Interviewer: The target is an archaeal ribbon-helix-helix protein with a CopG domain.

Target sequence: MVEKLVTISARVKKSQAEEIEKLAYKLGVDKSAVVRELLAIGLKRKKLEEALNLVRERKVTIWKAAEIAGVSYRELLEMLKAYNTPFPLSKEELKVELEEILSS

Starting nanobody, numbered sequentially: QVQLVESGGALVQPGGSLRLSCAASGFLLFVIAMRWYRQAPGKEREWVAGMLLNTGPTSYEDSVKGRFTISRDDARNTVYLQMNSLKPEDTAVYYCNVYGSGDYWGQGTQVTVSS

Modelled complex:
């Protein structure tokens, strides 16, 4: 149920530490919880941007880009929609993507 | 871009229970928290409970600890507030809030605790 936690160490700017403390107070959690949440968001964003670049370059299918980046297909579709990225597939290419998903 | 729809508000007797729902739609990938606030007549809106969306920790205002529980259904993008041992002081309009890249509010749902 609960993933095992490990320690990493980093020094941050004083202004960043103050922002983290303010956010912890506002959200009613400790500073470590805020740090973990912000890291989760940042890592997800990095993975989604990597997948988005693969799709924009037409190097892989949308489903494959999500797999490579380690994000869900639904999350990548939301990213494409929110960034006003043109859907990179024709009707025929979309049919191939759907058949690939269904046959795996 | 984010829409929030609260539901579940009702008239209940003191000591009763009620579960509020907040259904979220739109772009939610990078939000930090979903929170519940409440506003009683003549008072300012106050924070009640919150949940960090990507890692899960919850938090509660002191007067509701042990009585209220926030939970989430990931499949439905829905957050719940289970309210037990309700008191007249819990009477308020309850609002759902999404905190992150934007600050979005629902329209509210009325909870009334009265004999």
């Amino acid at each position: 149920m609960v993933e095992k936690l490990v320690t990493i160490s980093a020094r941050v700017k004083k202004s960043q530490a103050e922002e983290i403390e303010k956010l912890a107070y506002k959200l009613g959690v400790d500073k470590s919880a805020v740090v973990r949440e912000l890291l989760a968001i940042g890592l997800k964003r990095k993975k989604l941007e990597e997948a988005l670049n693969l799709v924009r370059e037409r190097k892989v299918t949308i489903w494959k880009a999500a797999e490579i980046a380690g994000v869900s297909y639904r999350e990548l579709l939301e990213m494409l929609k929110a960034y006003n990225t043109p859907f990179p597939l024709s009707k025929e290419e979309l049919k191939v993507e759907l058949e690939e998903i269904l046959s795996s | 871009q984010v829409q929030l729809v609260e539901s579940g508000g009702a008239l209940v007797q003191p000591g009763g229970s009620l579960r509020l729902s907040c259904a979220a739609s739109g772009f939610l990938l990078f939000v930090i928290a979903m929170r519940w606030y409440r506003q009683a007549p003549g008072k300012e809106r106050e924070w009640v409970a919150g949940m960090l969306l990507n890692t899960g920790p919850t938090s509660y205002e002191d007067s509701v600890k042990g009585r209220f529980t926030i939970s989430r259904d990931d499949a439905r993008n829905t957050v719940y507030l289970q309210m037990n041992s309700l008191k007249p002081e819990d009477t308020a309009v309850y609002y759902c809030n999404v905190y992150g890249s934007g600050d979005y509010w629902g329209q509210g749902t009325q909870v009334t605790v009265s004999s």

Designer: All structures and binding changes here are computed predictions, not measurements.

Interviewer: Is binding diminished in the nanobody variant with Arg35Asp and Ser59Asn?

Designer: Yes, greatly, by prediction. Arg35 in CDR1 sits near the target's like-charged Lys26, while Ser59 in CDR2 hydrogen-bonds to the backbone of target Leu27. Aspartate might seem a better neighbor for lysine, but the variant has no reliable placement, and neither swap can be singled out.

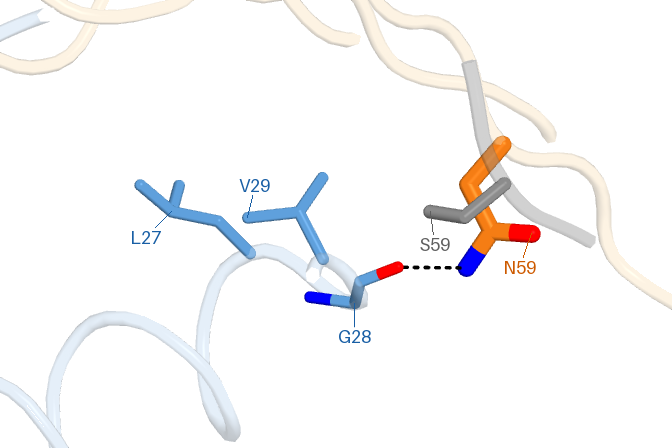
Ser59Asn beside target Leu27, Gly28 and Val29, with the old side chain gray, the new orange and target residues blue. Each close-up shows one of several predicted models, with close polar atoms joined by dashes; some don't hold up in repeat predictions, and the text doesn't count them.

Interviewer: Assume Leu53Tyr and Thr55Ser are introduced in CDR2. Is binding predicted to drop?

Designer: Yes, steeply. Tyrosine only grazes target Glu37, as leucine does. Ser55 keeps threonine's hydrogen bonding to Glu37 but loses its packing there and against target Arg36. The nanobody shifts, and its Asn54 no longer bonds to target Lys44. We keep the starting design.

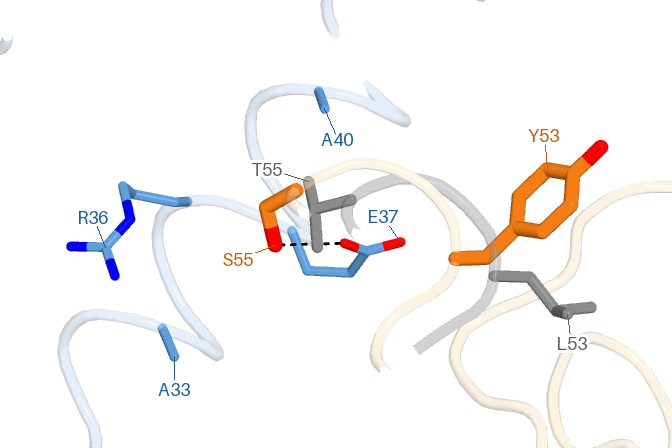
Thr55Ser and Leu53Tyr near target Arg36, Glu37 and Ala40.

Interviewer: In which direction do Leu29Val, Leu53Ile and Asn54Gln together push binding?

Designer: Upward, in the model, so this becomes the working design. In CDR1, Val29 gives up leucine's contacts with target Leu48 and Met79 but gains a backbone hydrogen bond to target Lys44. Ile53 adds a backbone bond to target Glu37. The longer Gln54 still bonds to Glu37 and Lys44 and now reaches target Ile41, as does the nanobody's Ile32. The loops may sit better against this helix, though the credit can't be divided.

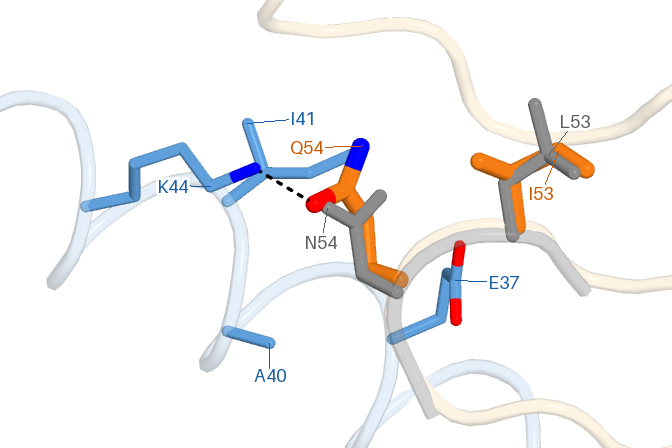
Asn54Gln and Leu53Ile beside target Glu37, Ile41 and Lys44.

Interviewer: Is Arg35Ser harmful or helpful?

Designer: Helpful, the prediction says. In the working design, Arg35 touches target Leu27 but holds a positive charge near target Lys26. Serine makes no lasting contact, and the nanobody's Ala33 now meets Leu27. Relief from repulsion and crowding probably outweighs the lost contact. Ser35 joins the working design.

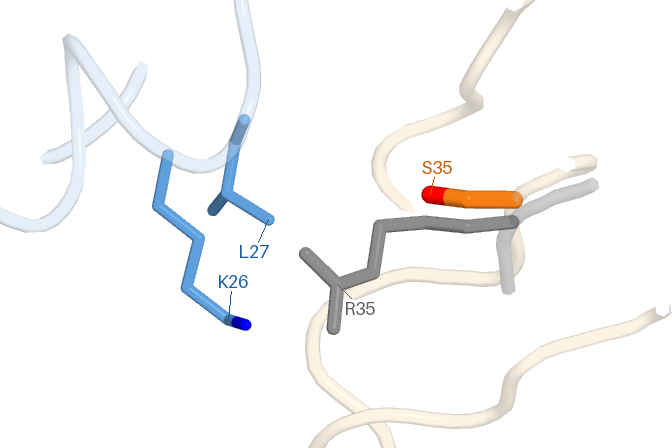
Arg35Ser near target Lys26 and Leu27.

Interviewer: Is binding diminished with Ile32Val, Ile53Leu and Tyr99Gly?

Designer: Yes, it's predicted to be weaker. Val32 still touches target Ile41, and Leu53 retains the backbone bond to target Glu37. The visible loss is in CDR3, where Tyr99 lies against target Leu23 and Lys26 and glycine has no side chain to offer. That is a plausible cause, though it isn't isolated. The working design stays.

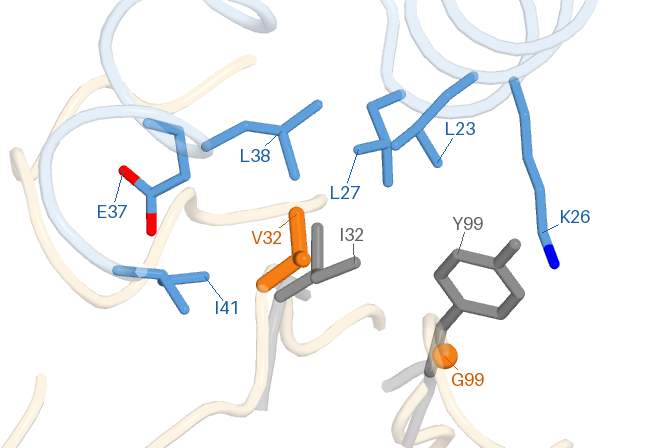
Ile32Val and Tyr99Gly with target Leu23, Lys26 and Ile41.

Interviewer: Assume Pro57Met is introduced in CDR2. Is binding predicted to drop?

Designer: Yes, sharply. Proline has no persistent target contact, and methionine gains one with target Ala33. But CDR1 rearranges: Phe27 leaves target Met79, and the nanobody's Val29 loses its backbone bond to target Lys44. New contacts elsewhere don't compensate. Proline's rigid ring may help hold the loop in shape, so it stays.

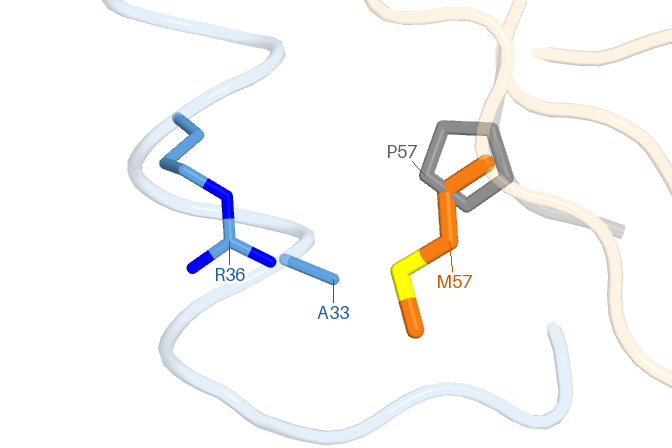
Pro57Met near target Ala33 and Arg36.

Interviewer: Which way do Phe27Met, Phe30Gln and Leu52Ser push binding?

Designer: Far downward, by prediction, with no trustworthy binding position. In CDR1, Phe27 rests against target Glu78, Met79 and Ala82, and Phe30 nestles among target Ile41, Leu48, Met79, Lys44 and Arg45. In CDR2, Leu52 covers target Leu27, Val29, Ala33 and Glu37. These patches offer plenty of nonpolar surface, which glutamine and serine probably suit poorly.

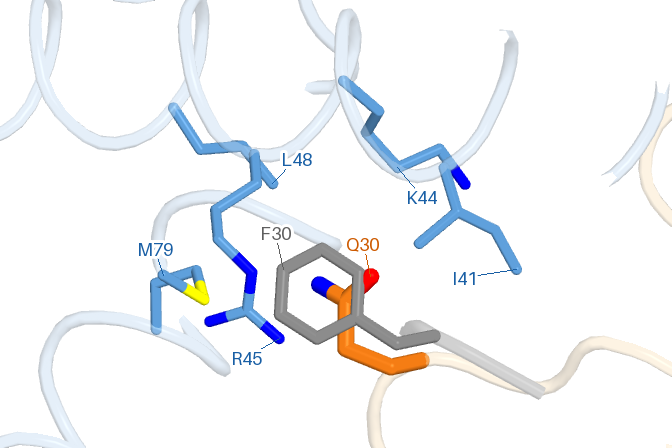
Phe30Gln, laid onto the earlier design's pose, among target Ile41, Lys44, Arg45, Leu48 and Met79.

Interviewer: Are Gly26His, Leu52Tyr and Tyr99Asp harmful or helpful?

Designer: Very harmful, apparently: the model can't settle on a complex. Gly26 in CDR1 only brushes target Glu78, so there is little contact to lose there. Tyrosine may be too large for Leu52's spot, and aspartate, despite the nearby target Lys26, lacks Tyr99's broad ring for covering target Leu23. Any of these could contribute.

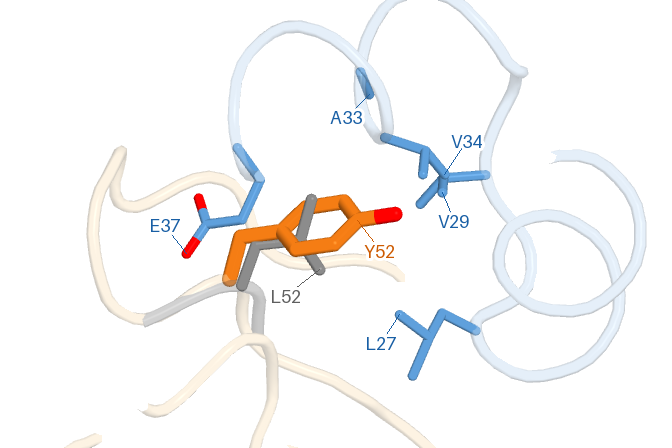
Leu52Tyr among target Leu27, Val29, Ala33 and Glu37.

Interviewer: Is binding diminished with Thr55Ser alone?

Designer: Yes, the modelled binding is weaker. Both residues hydrogen-bond to target Glu37 through backbone and side chain, so the contacts don't explain it. Threonine's extra methyl might steady the hydroxyl or the loop. We keep threonine.

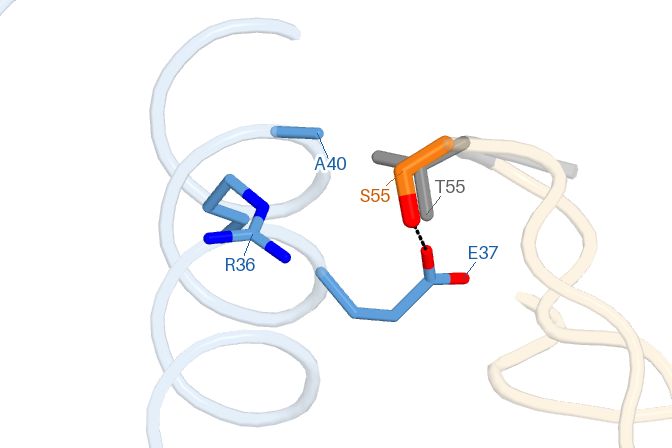
Thr55Ser beside target Arg36, Glu37 and Ala40.

Interviewer: Assume the nanobody takes Val29Asn and Ser59Asn. Is binding predicted to drop?

Designer: Yes, a long way. Asn29 touches target Tyr83, abandoning valine's backbone bond to target Lys44 and its contacts with target Glu75 and Glu78. The neighboring Phe27 loses target Glu78 and Met79. Asn59 bonds to the backbone of target Gly28 instead of Leu27. CDR1 seems displaced, though either swap could be responsible.

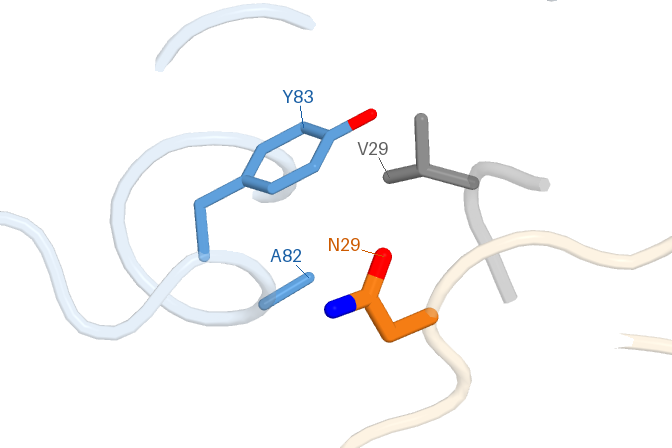
Val29Asn near target Ala82 and Tyr83, with the old binder laid onto the new pose.

Interviewer: In which direction does Ser59Ile push binding?

Designer: Strongly downward, as computed. Serine's hydroxyl bonds to the backbone of target Leu27, beside the loop residue Gly28. Isoleucine can't make that bond and leans against target Val29 instead. CDR1 also loses its backbone bond to target Lys44. A small polar side chain here probably helps position the whole nanobody.

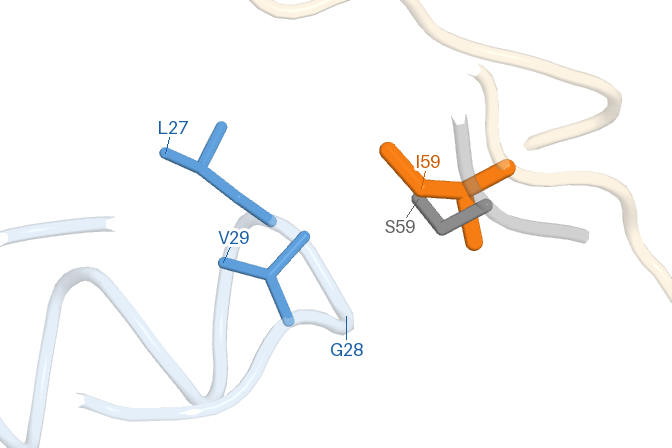
Ser59Ile beside target Leu27, Gly28 and Val29.

Interviewer: Is Leu52Asn harmful or helpful?

Designer: Severely harmful in the prediction, which finds no dependable placement. Asparagine is close to leucine in size, but it would bring a polar amide to the greasy patch of target Leu27, Val29 and Ala33. Since this swap comes alone, it is good evidence that position 52 needs nonpolar character.

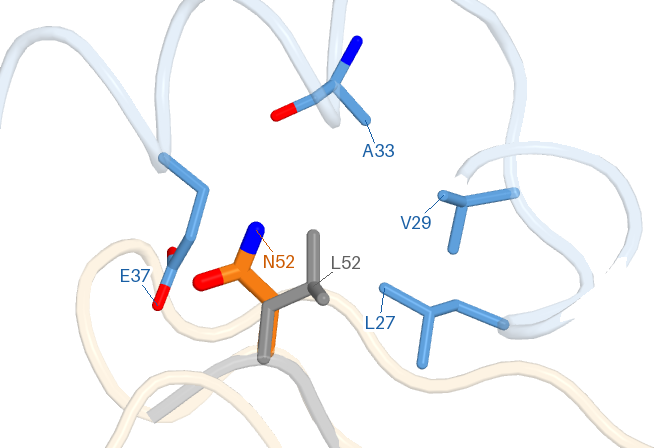
Leu52Asn, laid onto the earlier design's pose, among target Leu27, Val29, Ala33 and Glu37.

Interviewer: Is binding diminished with Phe27Lys, Ile53Tyr and Thr55Tyr?

Designer: Yes, predicted binding falls drastically, and the docking is unresolved. Lysine might complement target Glu78, but it removes the ring lying against target Met79 and Ala82. The tyrosines add bulk where Ile53 and Thr55 bond closely to target Glu37, and may crowd that helix. The effects can't be separated.

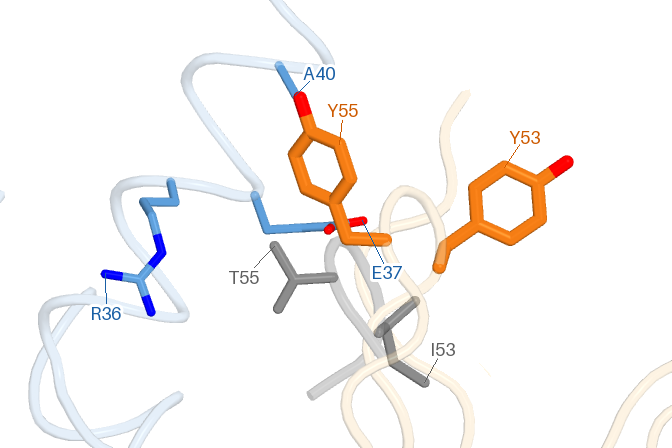
Thr55Tyr and Ile53Tyr near target Arg36, Glu37 and Ala40.

Interviewer: Assume Leu52Tyr and Tyr99Ala are introduced. Is binding predicted to drop?

Designer: Yes, heavily, with no convincing complex. Alanine is probably too short to replace Tyr99 against target Leu23 and Lys26. Yet the earlier variant with glycine there still docks, whereas neither variant with Tyr52 does. That casts suspicion on a large ring in Leu52's place, without proving it.

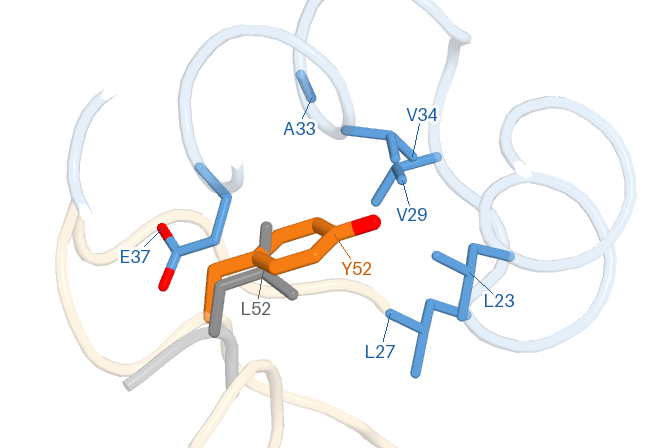
Leu52Tyr with target Leu27, Val29, Ala33 and Glu37.

Interviewer: Where does Ile53Asn push binding?

Designer: Well downward, in the model. The backbone bond to target Glu37 survives, so the local contact doesn't account for it. Farther off, the nanobody's Val29 loses target Lys44, Glu75 and Glu78 and moves to Tyr83. Isoleucine may support the arrangement of the loops in a way asparagine can't.

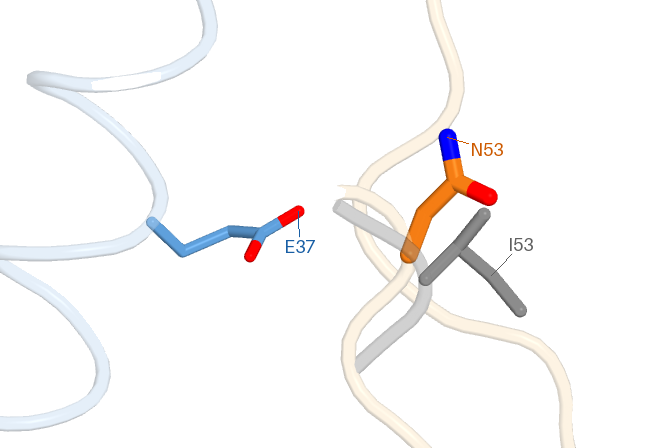
Ile53Asn beside target Glu37.

Interviewer: Are Ile32Pro, Leu52Gly and Gln54Phe harmful or helpful?

Designer: Highly harmful, by prediction; no credible pose emerges. Proline could distort CDR1 where Ile32 meets target Ile41. Glycine removes Leu52's nonpolar side chain, and phenylalanine can't reproduce Gln54's side-chain hydrogen bond to target Lys44. Each is a plausible liability.

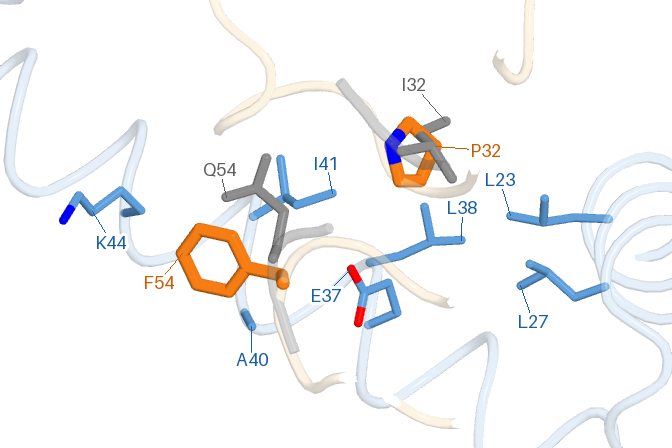
Gln54Phe and Ile32Pro near target Glu37, Ile41 and Lys44.

Interviewer: Is binding diminished when the nanobody carries Val29Arg?

Designer: Yes, markedly, according to the model. Valine lies against target Glu75 and Glu78, which might seem inviting for a positive charge. But arginine ends up at target Ala82, without a salt bridge or the backbone bond to target Lys44. Next door, Phe30 loses target Lys44, Leu48 and Met79. The long, charged side chain seems to unseat that ring.

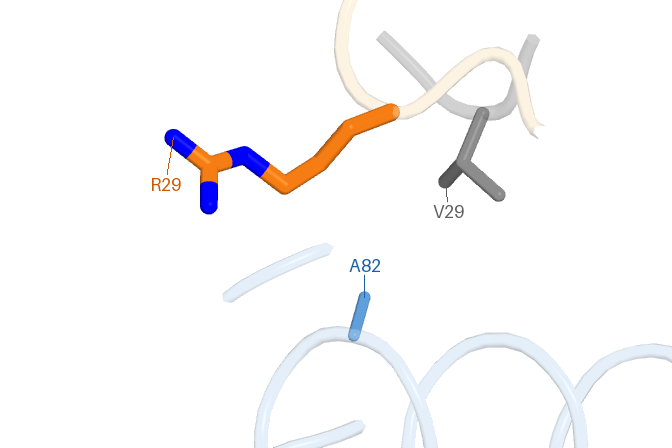
Val29Arg near target Ala82, with the old binder laid onto the new pose.

Interviewer: Assume Phe27Tyr, Leu52His and Ser59Thr are introduced. Is binding predicted to drop?

Designer: Yes, by a wide margin, and the placement is uncertain. Tyrosine adds just a hydroxyl to the ring near target Met79, and threonine just a methyl near target Gly28. Histidine puts a polar ring on Leu52's nonpolar patch. Given the asparagine result, I suspect that swap most, though the others aren't cleared.

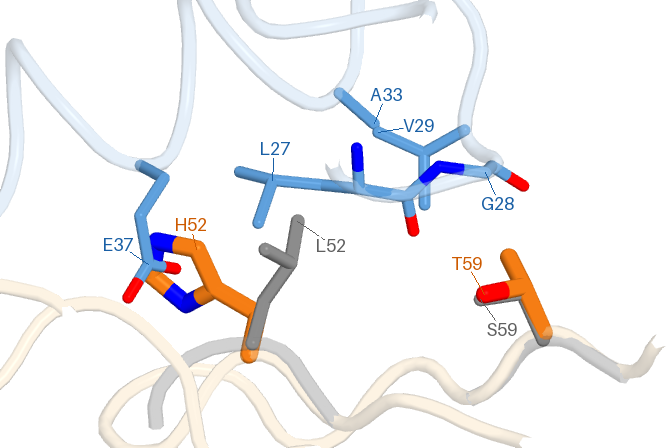
Leu52His and Ser59Thr, laid onto the earlier design's pose, near target Leu27, Gly28, Val29, Ala33 and Glu37.

Interviewer: In which direction do Tyr99Leu and Gly100Ser push binding?

Designer: Upward, the model predicts, and both swaps enter the working design. Tyr99 contacts target Leu23 and Lys26, whereas leucine contacts Lys26 and Leu27, perhaps fitting that end of the helix more snugly. Position 100 has no sustained target contact either way. Serine could still restrain CDR3, so leucine can't take sole credit.

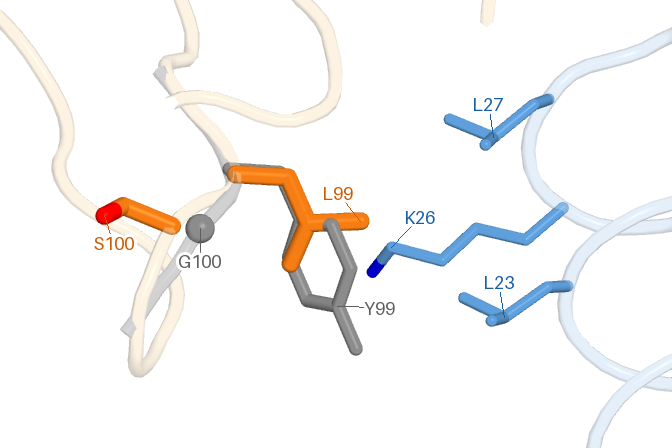
Tyr99Leu and Gly100Ser near target Leu23, Lys26 and Leu27.

Interviewer: Which design is best overall?

Designer: That one, carrying Leu29Val, Arg35Ser, Leu53Ile, Asn54Gln, Tyr99Leu and Gly100Ser. It is predicted to bind far better than the start, with a confidently modelled interface.

Final sequence: QVQLVESGGALVQPGGSLRLSCAASGFLVFVIAMSWYRQAPGKEREWVAGMLIQTGPTSYEDSVKGRFTISRDDARNTVYLQMNSLKPEDTAVYYCNVLSSGDYWGQGTQVTVSS

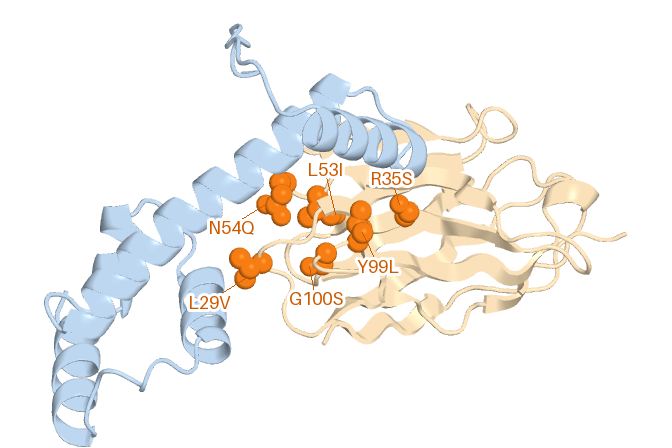
The final complex, target pale blue and binder pale orange, with side chains that differ from the start as orange spheres.

Interviewer: So what does this target want from a binder?

Designer: The predictions favor nonpolar anchors held in place by hydrogen bonds. In CDR1, Phe30 sits among target Ile41, Leu48 and Met79, with Phe27 against Met79 and Ala82 and Ile32 against Ile41. A compact valine at nanobody position 29 goes with a backbone bond to target Lys44.

In CDR2, they favor leucine at 52 over target Val29 and Ala33. Ile53, Gln54 and Thr55 hydrogen-bond to target Glu37, with the glutamine also bonding to Lys44. Pro57 appears to matter for shape, and Ser59 supplies a small hydroxyl for the backbone of target Leu27.

Around target Lys26 and Leu27, they favor a small, neutral residue at nanobody position 35 and leucine at 99, alongside Ser100. The nanobody's Ala33 and framework Trp47 also cover Leu27, while its Asp103 forms a salt bridge with Lys26.

They argue against a positive charge at 35, arginine at 29, polar replacements at 52 or 53, probably bulky rings there too, and isoleucine at 59. A new local contact tends not to pay off when CDR1 loses its seat.